Designing a minibinder for a glycosyl hydrolase family 2 sugar-binding domain

A histidine, on a strand it shares with a tryptophan and an isoleucine, marks this site, which is otherwise rich in arginines and bordered by a polar loop. The target is a glycosyl hydrolase family 2 sugar-binding domain-containing protein from a Planctomycetaceae bacterium, and the binder has 94 residues. All structures and changes in binding here are computer predictions, not laboratory measurements.

Target sequence: MSDVPLLWEPYDRHWIRLRGPWDITWHDGEGGIESPRRVKLPASWSELFENRSGTARFERRFQRPTNLDADERVVITICEVKCTVMAMLNNETLSPLREPLGDPANVPGKDPLSFDVTDLLRSTNLLSLELSVSEPISSETPCGLWQPVFLEVITLV

Starting binder: MSRLDPRRLKFLFPDEDDPPEDIENLVIAVSRFRQGGHRYRQTDALYDPEEDVVYLAVKDITDGDPEDGPVYFVRVDLDKLRRGDIEDALELLQ

Predicted complex (target, then binder):
Amino acid sequence: MSDVPLLWEPYDRHWIRLRGPWDITWHDGEGGIESPRRVKLPASWSELFENRSGTARFERRFQRPTNLDADERVVITICEVKCTVMAMLNNETLSPLREPLGDPANVPGKDPLSFDVTDLLRSTNLLSLELSVSEPISSETPCGLWQPVFLEVITLV
Amino acid sequence: MSRLDPRRLKFLFPDEDDPPEDIENLVIAVSRFRQGGHRYRQTDALYDPEEDVVYLAVKDITDGDPEDGPVYFVRVDLDKLRRGDIEDALELLQ
């Protein structure tokens, strides 16, 4: 995905990228927490943490999109993360969708992991993505949030 | 203000020590709006830090999302948007 936003979108989706900044907190294995640092996504795990194994929390705020119709769902989608992810919105744990909403050909990337957040949205929202990597990371096989994080507004038929 | 090429608009935030986080959050809120009996959906947004202005590139989706439909531009008054005056903050250009 280039840095340029898409000028054309699939017929059943509206894509909004959640760029930067994000607050990243590394979770030390001794129960300590490093101070947050602010980064711009996308960025791969190796770009942010080199070869470290462990858990990092990525957080950002976003405002609820206005003018959502009754037949629309708001979905957070991340792609090709290749690691364990726990997601929360407004401190509520999210369960990933088992099946894509809308036309599955129109998901914004490979190996999508999607969370329907429609019923949890407030006017201002805190999204938390906690990623855990247990094996050393190769720069040739990126993992983490190296693809755009999408807020999708999906129209149901 | 400068004339923007509608086919080449892109969403830009400068890489600075103090990036405009609040602007991106505000722009998400107005990514979809209704005006003049029409429904619009943002495809792109551009921030001009010298003028402190956002421009939205939008499509009119009132009758569905046309694949090759025209792109319109909206100037965003950030002060009004911050105060919650959303309808008054959006000026459709052209």
């Amino acid at each position: 995905m280039s840095d340029v936003p898409l000028l054309w979108e699939p017929y059943d989706r509206h894509w909004i990228r959640l760029r930067g900044p994000w607050d990243i907190t590394w979770h030390d294995g001794e129960g300590g927490i490093e101070s947050p640092r602010r980064v711009k996504l996308p960025a791969s795990w190796s770009e942010l943490f080199e070869n470290r194994s462990g858990t990092a929390r990525f957080e950002r705020r976003f405002q609820r999109p206005t003018n959502l119709d009754a037949d629309e769902r708001v979905v957070i989608t991340i792609c090709e993360v290749k690691c364990t992810v726990m997601a929360m919105l407004n401190n509520e744990t999210l369960s990933p969708l088992r099946e894509p909403l809308g036309d599955p050909a129109n998901v914004p990337g490979k190996d999508p992991l999607s969370f329907d957040v429609t019923d949890l949205l407030r006017s201002t929202n805190l999204l938390s993505l906690e990623l855990s990597v247990s094996e050393p990371i190769s720069s040739e096989t990126p993992c983490g949030l190296w693809q755009p994080v999408f807020l999708e507004v999906i129209t149901l038929v | 203000m400068s004339r923007l090429d509608p086919r080449r608009l892109k969403f830009l935030f400068p890489d600075e020590d103090d990036p405009p986080e609040d602007i991106e959050n505000l722009v998400i809120a107005v990514s979809r709006f209704r005006q003049g009996g029409h429904r619009y959906r943002q495809t792109d947004a551009l921030y001009d830090p010298e003028e402190d202005v956002v421009y939205l590139a939008v499509k009119d989706i009132t009758d569905g999302d046309p694949e090759d439909g025209p792109v319109y531009f909206v100037r965003v008054d950030l002060d009004k948007l911050r105060r919650g005056d959303i309808e008054d903050a959006l000026e459709l250009l052209q």

Each round edits the binder and compares the variant with the working design, the best so far, which is initially the starting binder.

Round 1 puts proline in place of Phe11, serine in place of Ala29 and glutamate in place of Asp44, and ranks lower, with no reliable pose. In the working design, Ala29 rests on target Gln63 and hydrogen bonds through its backbone to target Thr66, Asp44 touches target Pro5, and Phe11 grazes target Arg19. Proline may disturb the binder's first helix, though the edits cannot be separated.

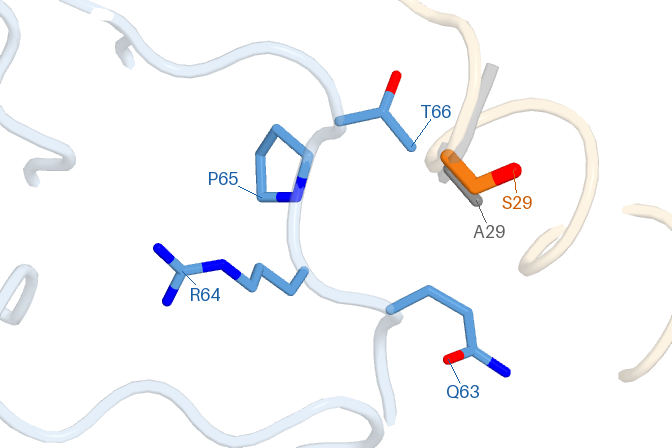
Serine in place of binder Ala29 near target Gln63 and Thr66, with the old side chain gray, the new one orange and target residues blue. Only one of the repeated predictions is pictured each time, with dashes for its possible hydrogen bonds; a bond that most other predictions lack is treated as absent in the text.

Round 2, with phenylalanine in place of both Glu21 and Ile28 and glycine in place of Asp44, ranks lower and yields no dependable complex. The edits remove Glu21's salt bridge to target Arg38 and put a ring where Ile28 meets target Ile16, possibly crowding it.

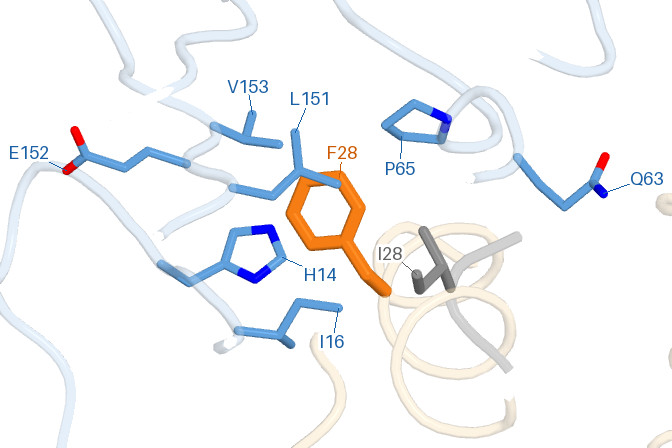
Phenylalanine in place of binder Ile28, near target His14, Ile16, Pro65 and Val153.

Leucine in place of Glu21 and alanine in place of Arg32 rank lower in round 3, leaving the placement uncertain. Arg32 lies against target His14 and Val153, hydrogen bonds to His14 and the target's Thr66–Asn67 backbone, and forms a salt bridge with target Glu72. Alanine has neither the reach nor the charge for this.

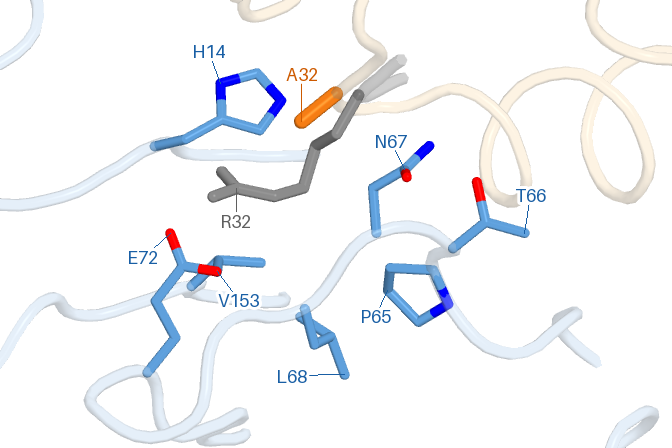
Alanine in place of binder Arg32, near target His14, Glu72 and Val153.

Round 4 tries valine in place of Phe11, aspartate in place of Asn25 and glutamate in place of Arg32. It ranks lower, without a settled pose. Asn25 normally lies on target Phe62, but the likelier problem is a negative charge at position 32 facing target Glu72.

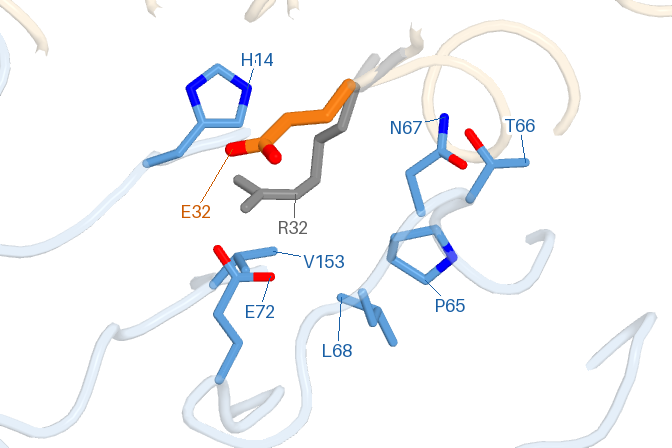
Glutamate in place of binder Arg32, near target His14, Asn67 and Glu72.

In round 5, serine in place of Asn25 with glutamate in place of Arg32 ranks lower, and no clear pose emerges. The same repulsion may apply, and serine offers target Phe62 less surface.

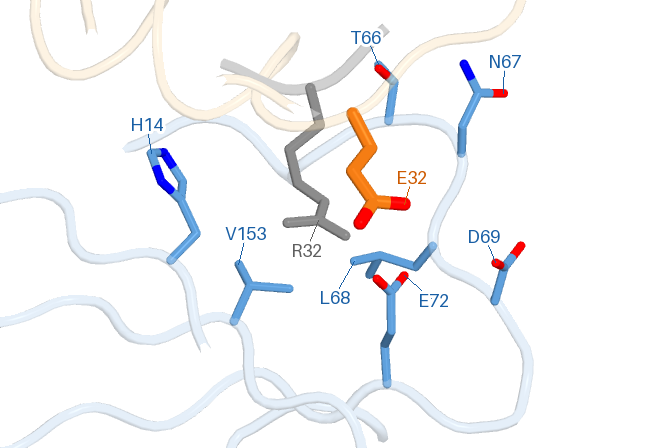
Glutamate in place of binder Arg32, near target His14, Asp69 and Glu72.

Round 6 has leucine in place of Ile28 and histidine in place of Arg32, and ranks lower with its docking unresolved. Leucine keeps a hydrocarbon for target Ile16, but histidine, short and mostly neutral, probably cannot replace the bridge to target Glu72.

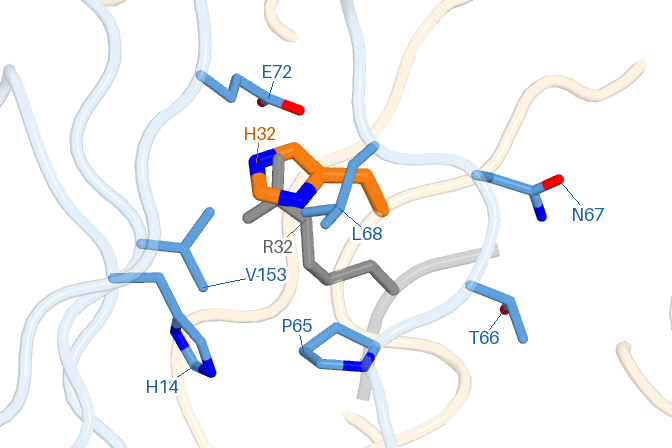
Histidine in place of binder Arg32, near target His14, Thr66 and Glu72.

With glutamate in place of Asp15 and histidine in place of Ser31, round 7 ranks lower and lacks a trustworthy pose. Glutamate retains the charge that pairs Asp15 with target Lys40, so suspicion leans toward the ring at position 31, where a small serine sits against target Ile16.

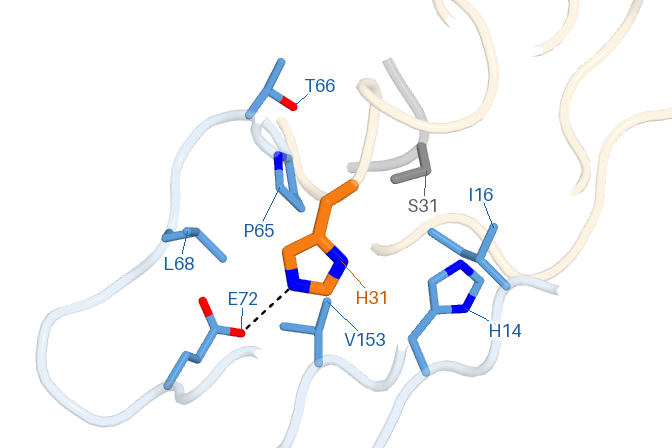
Histidine in place of binder Ser31, near target His14, Ile16 and Pro65.

Round 8 combines glutamine in place of Phe13, phenylalanine in place of Ser31 and glutamate in place of Arg32. The variant ranks lower and cannot be placed with confidence. Phe13 only brushes target Lys40, so added bulk at 31 and reversed charge at 32 seem likelier causes.

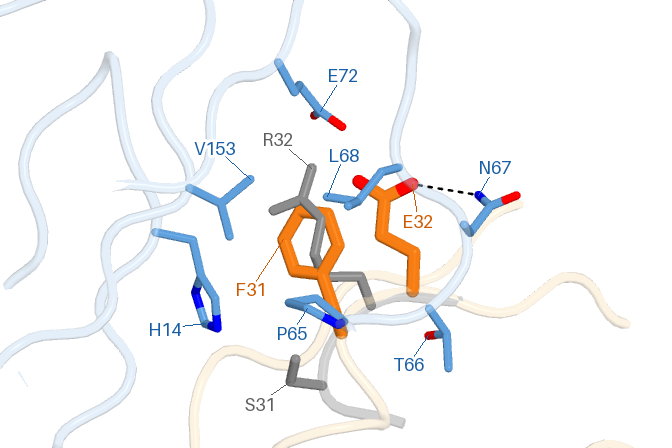
Glutamate in place of binder Arg32 and phenylalanine in place of Ser31, near target His14, Pro65 and Glu72.

Round 9 brings tryptophan in place of Glu24, valine in place of Ile28 and serine in place of Arg34, and ranks far higher. Where Glu24 hardly meets the target, tryptophan lies on target Arg19 and Gly20, whose arginine chain and bare backbone suit a flat ring. Position 28 moves from target Ile16 to Phe62 and Pro65. Ser34 hydrogen bonds to target Asn67, giving up the arginine's salt bridge with target Asp69. The pose shifts, so that binder Asn25 makes a backbone hydrogen bond with target Gln63, binder Leu26 rests on that glutamine, and binder Asp15 pairs with target Arg19. No edit can take sole credit, and all three enter the working design.

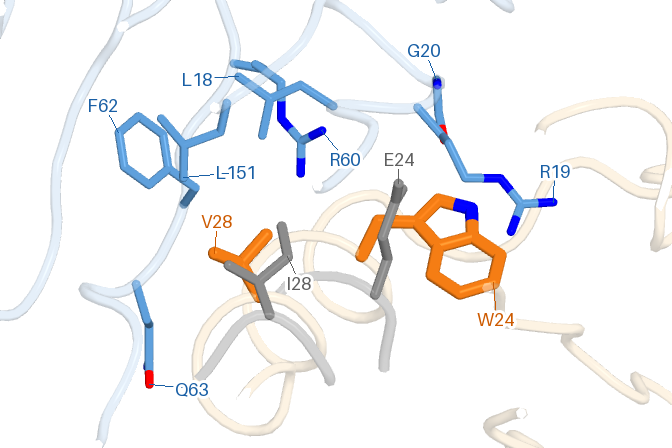
Valine in place of binder Ile28 and tryptophan in place of Glu24, near target Arg19, Gly20 and Phe62.

Glutamine in place of both Arg32 and Glu67 ranks far lower in round 10, and the pose becomes unreliable. Binder Glu67 has no lasting contact to lose, which points toward Arg32, since glutamine can hydrogen bond but cannot form a salt bridge with target Glu72.

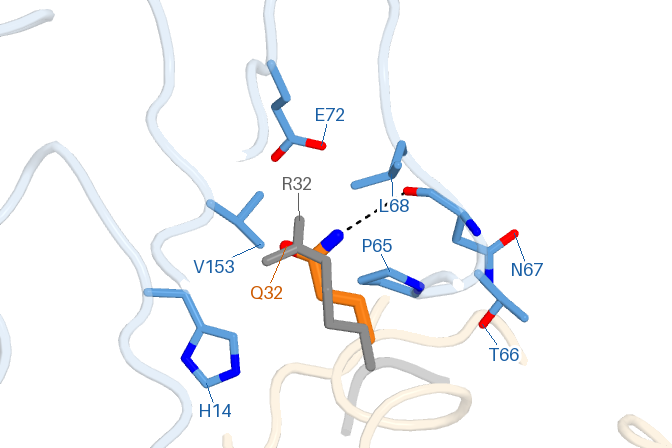
Glutamine in place of binder Arg32, near target His14, Asn67 and Glu72.

Round 11, with tyrosine in place of both Arg7 and Arg41 and arginine in place of Asn25, ranks far lower and gives no credible complex. Arg7 makes no regular contact, and Arg41 lies on target His14. Asn25 fits against target Arg60, Arg61, Phe62 and Gln63, where another arginine may be too long and repelled.

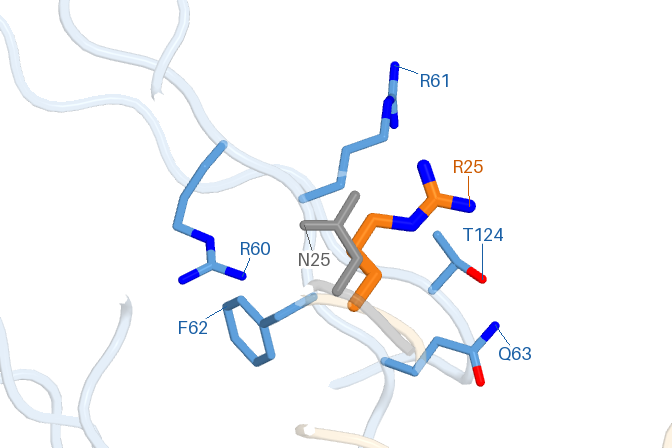
Arginine in place of binder Asn25, overlaid on the earlier pose near target Arg60, Arg61, Phe62 and Gln63.

Round 12 puts alanine in place of Asp15 and glutamate in place of Ala45, and ranks higher. Position 15 loses its salt bridge to target Arg19 and its backbone hydrogen bond to target Lys40. Position 45, previously bonded to Arg19 through the backbone, now lies along it and forms the salt bridge. An acid on a strand may hold that arginine better than one on a loop. As the pose shifts, binder Val28 reaches target Ile16 and binder Gln42 hydrogen bonds to the backbone of target Trp15. The working design takes both edits.

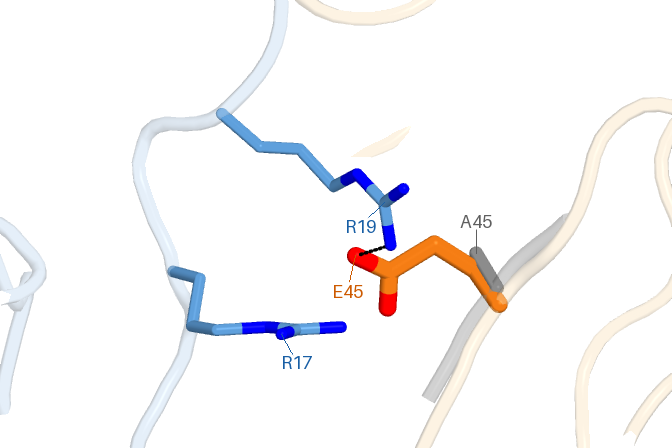
Glutamate in place of binder Ala45, near target Arg17 and Arg19.

In round 13, tyrosine in place of both Glu21 and Arg41 ranks lower. Tyr21 keeps the contact with target Arg38 and adds Pro21, while Tyr41 still lies on target His14. Elsewhere binder Trp24 gains target Pro21, but binder Glu16, Asn25 and Gln42 lose their contacts with target Lys40, Phe62 and Trp15, respectively. These losses may outweigh the new packing.

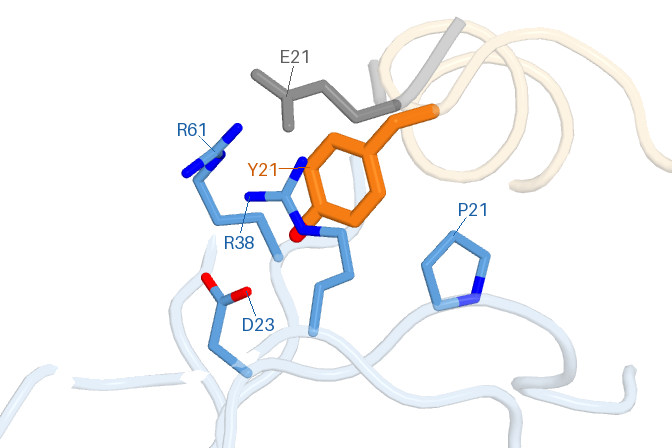
Tyrosine in place of binder Glu21, near target Pro21 and Arg38.

Round 14 tries isoleucine in place of Leu26, asparagine in place of Arg32 and glutamate in place of Asp44. It ranks far lower, with no firm placement. The outer two edits keep the chemistry of Leu26 on target Gln63 and of Asp44, now paired with target Arg17. Asparagine, probably too short to span target His14 and Glu72, is the harshest change.

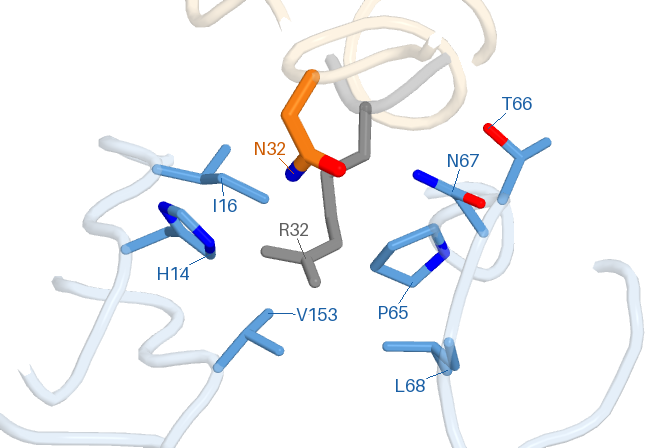
Asparagine in place of binder Arg32, near target His14, Asn67 and Val153.

Arginine in place of Leu26 and lysine in place of Glu45 rank far lower in round 15, leaving no convincing pose. Lysine sets a positive charge where glutamate pairs with target Arg19, a likely repulsion, though the arginine by target Gln63 may contribute.

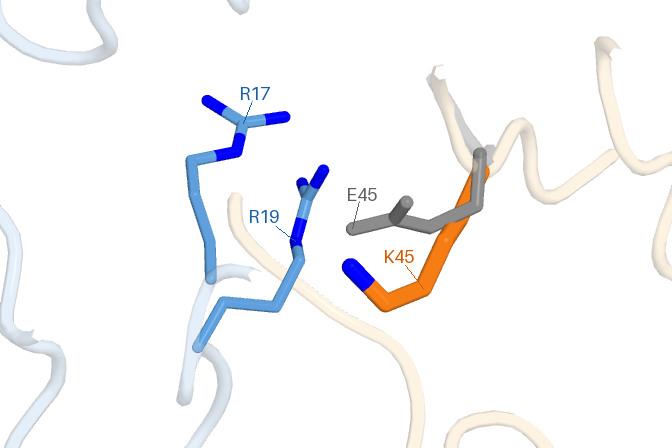
Lysine in place of binder Glu45, overlaid on the earlier pose near target Arg17 and Arg19.

With tryptophan in place of Glu16, valine in place of Leu26 and alanine in place of Ser34, round 16 ranks lower. Val26 still meets target Gln63, but position 16 loses its backbone hydrogen bond to target Lys40, and Ala34 merely skims target Asn67 where serine hydrogen bonds. Binder Gln42 also releases target Trp15. New packing on target Lys40 and Pro21 apparently does not compensate.

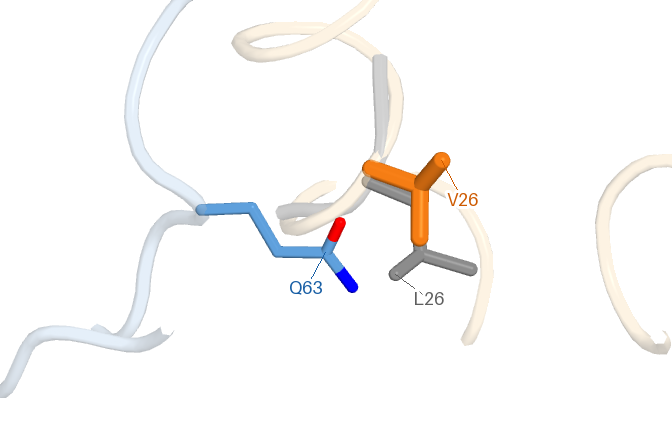
Valine in place of binder Leu26, beside target Gln63.

Round 17 has tyrosine in place of both Arg32 and Asp44, and ranks far lower. The binder adopts a different pose, with Tyr32 at target Val4 and Trp15, away from the arginine's partners. Tyr44 finds no lasting contact to replace the salt bridge with target Arg17. Losing both charges may be what displaces the binder.

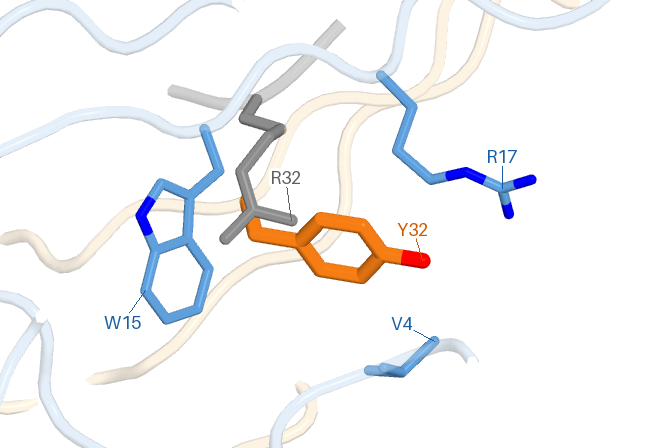
Tyrosine in place of binder Arg32, with the old binder overlaid on the new pose near target Val4, Trp15 and Arg17.

Round 18, with glutamine in place of both Arg39 and Glu67 and tyrosine in place of Asp44, ranks far lower and has no dependable pose. Glu67 only grazes target Trp8, so the likelier cost is removing the salt bridges from Arg39 to target Asp69 and from Asp44 to target Arg17.

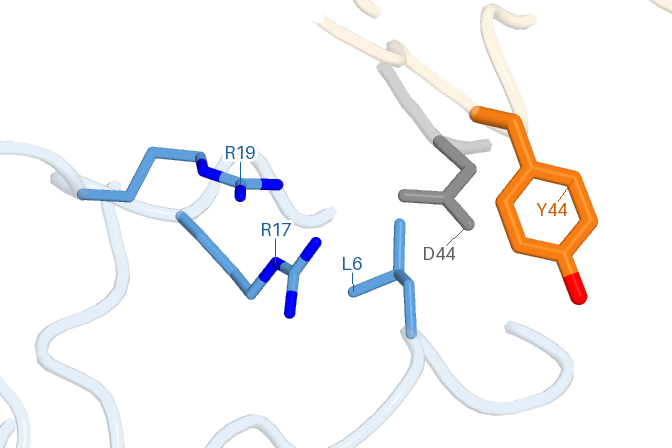
Tyrosine in place of binder Asp44, overlaid on the earlier pose near target Leu6, Arg17 and Arg19.

The best design is that of round 12, carrying Ala15, Trp24, Val28, Ser34 and Glu45. It ranks far higher than the start, and its interface is confidently predicted.

Final binder: MSRLDPRRLKFLFPAEDDPPEDIWNLVVAVSRFSQGGHRYRQTDELYDPEEDVVYLAVKDITDGDPEDGPVYFVRVDLDKLRRGDIEDALELLQ

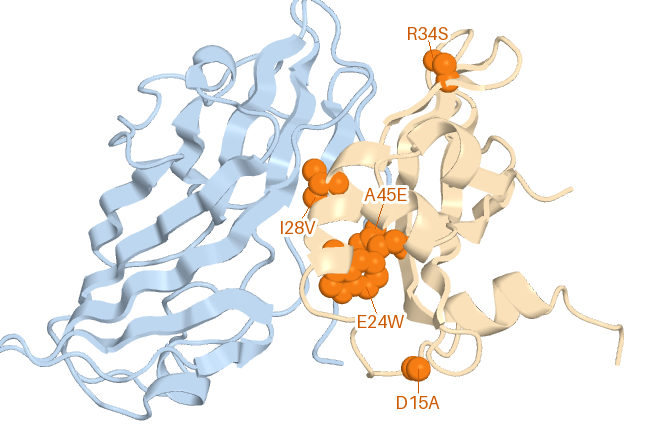
The final complex, with the target pale blue, the binder pale orange and side chains that differ from the start as orange spheres.

The predictions favor a binder that matches this target's charges patch by patch, although every inference comes from grouped edits. Binder position 32 appears to need arginine, reaching across target His14 and Val153 to Glu72, since every variant replacing it ranks lower. Binder Arg39 suits target Asp69, while acids at 44 and 45 suit target Arg17 and Arg19.

Between these charges, the models favor a broad aromatic at binder position 24 over target Arg19 and Gly20, and a compact hydrophobic residue at 28 against target Ile16, Phe62 and Pro65. Binder Asn25, Ala29 and Ser34 hydrogen bond along the target's stretch from Gln63 to Asn67, while binder Gln42 holds the strand at target His14 and Trp15. The changes to avoid are rings at binder positions 28 and 31, positive charges beside the target's arginines, and trading salt bridges or hydrogen bonds for bulk.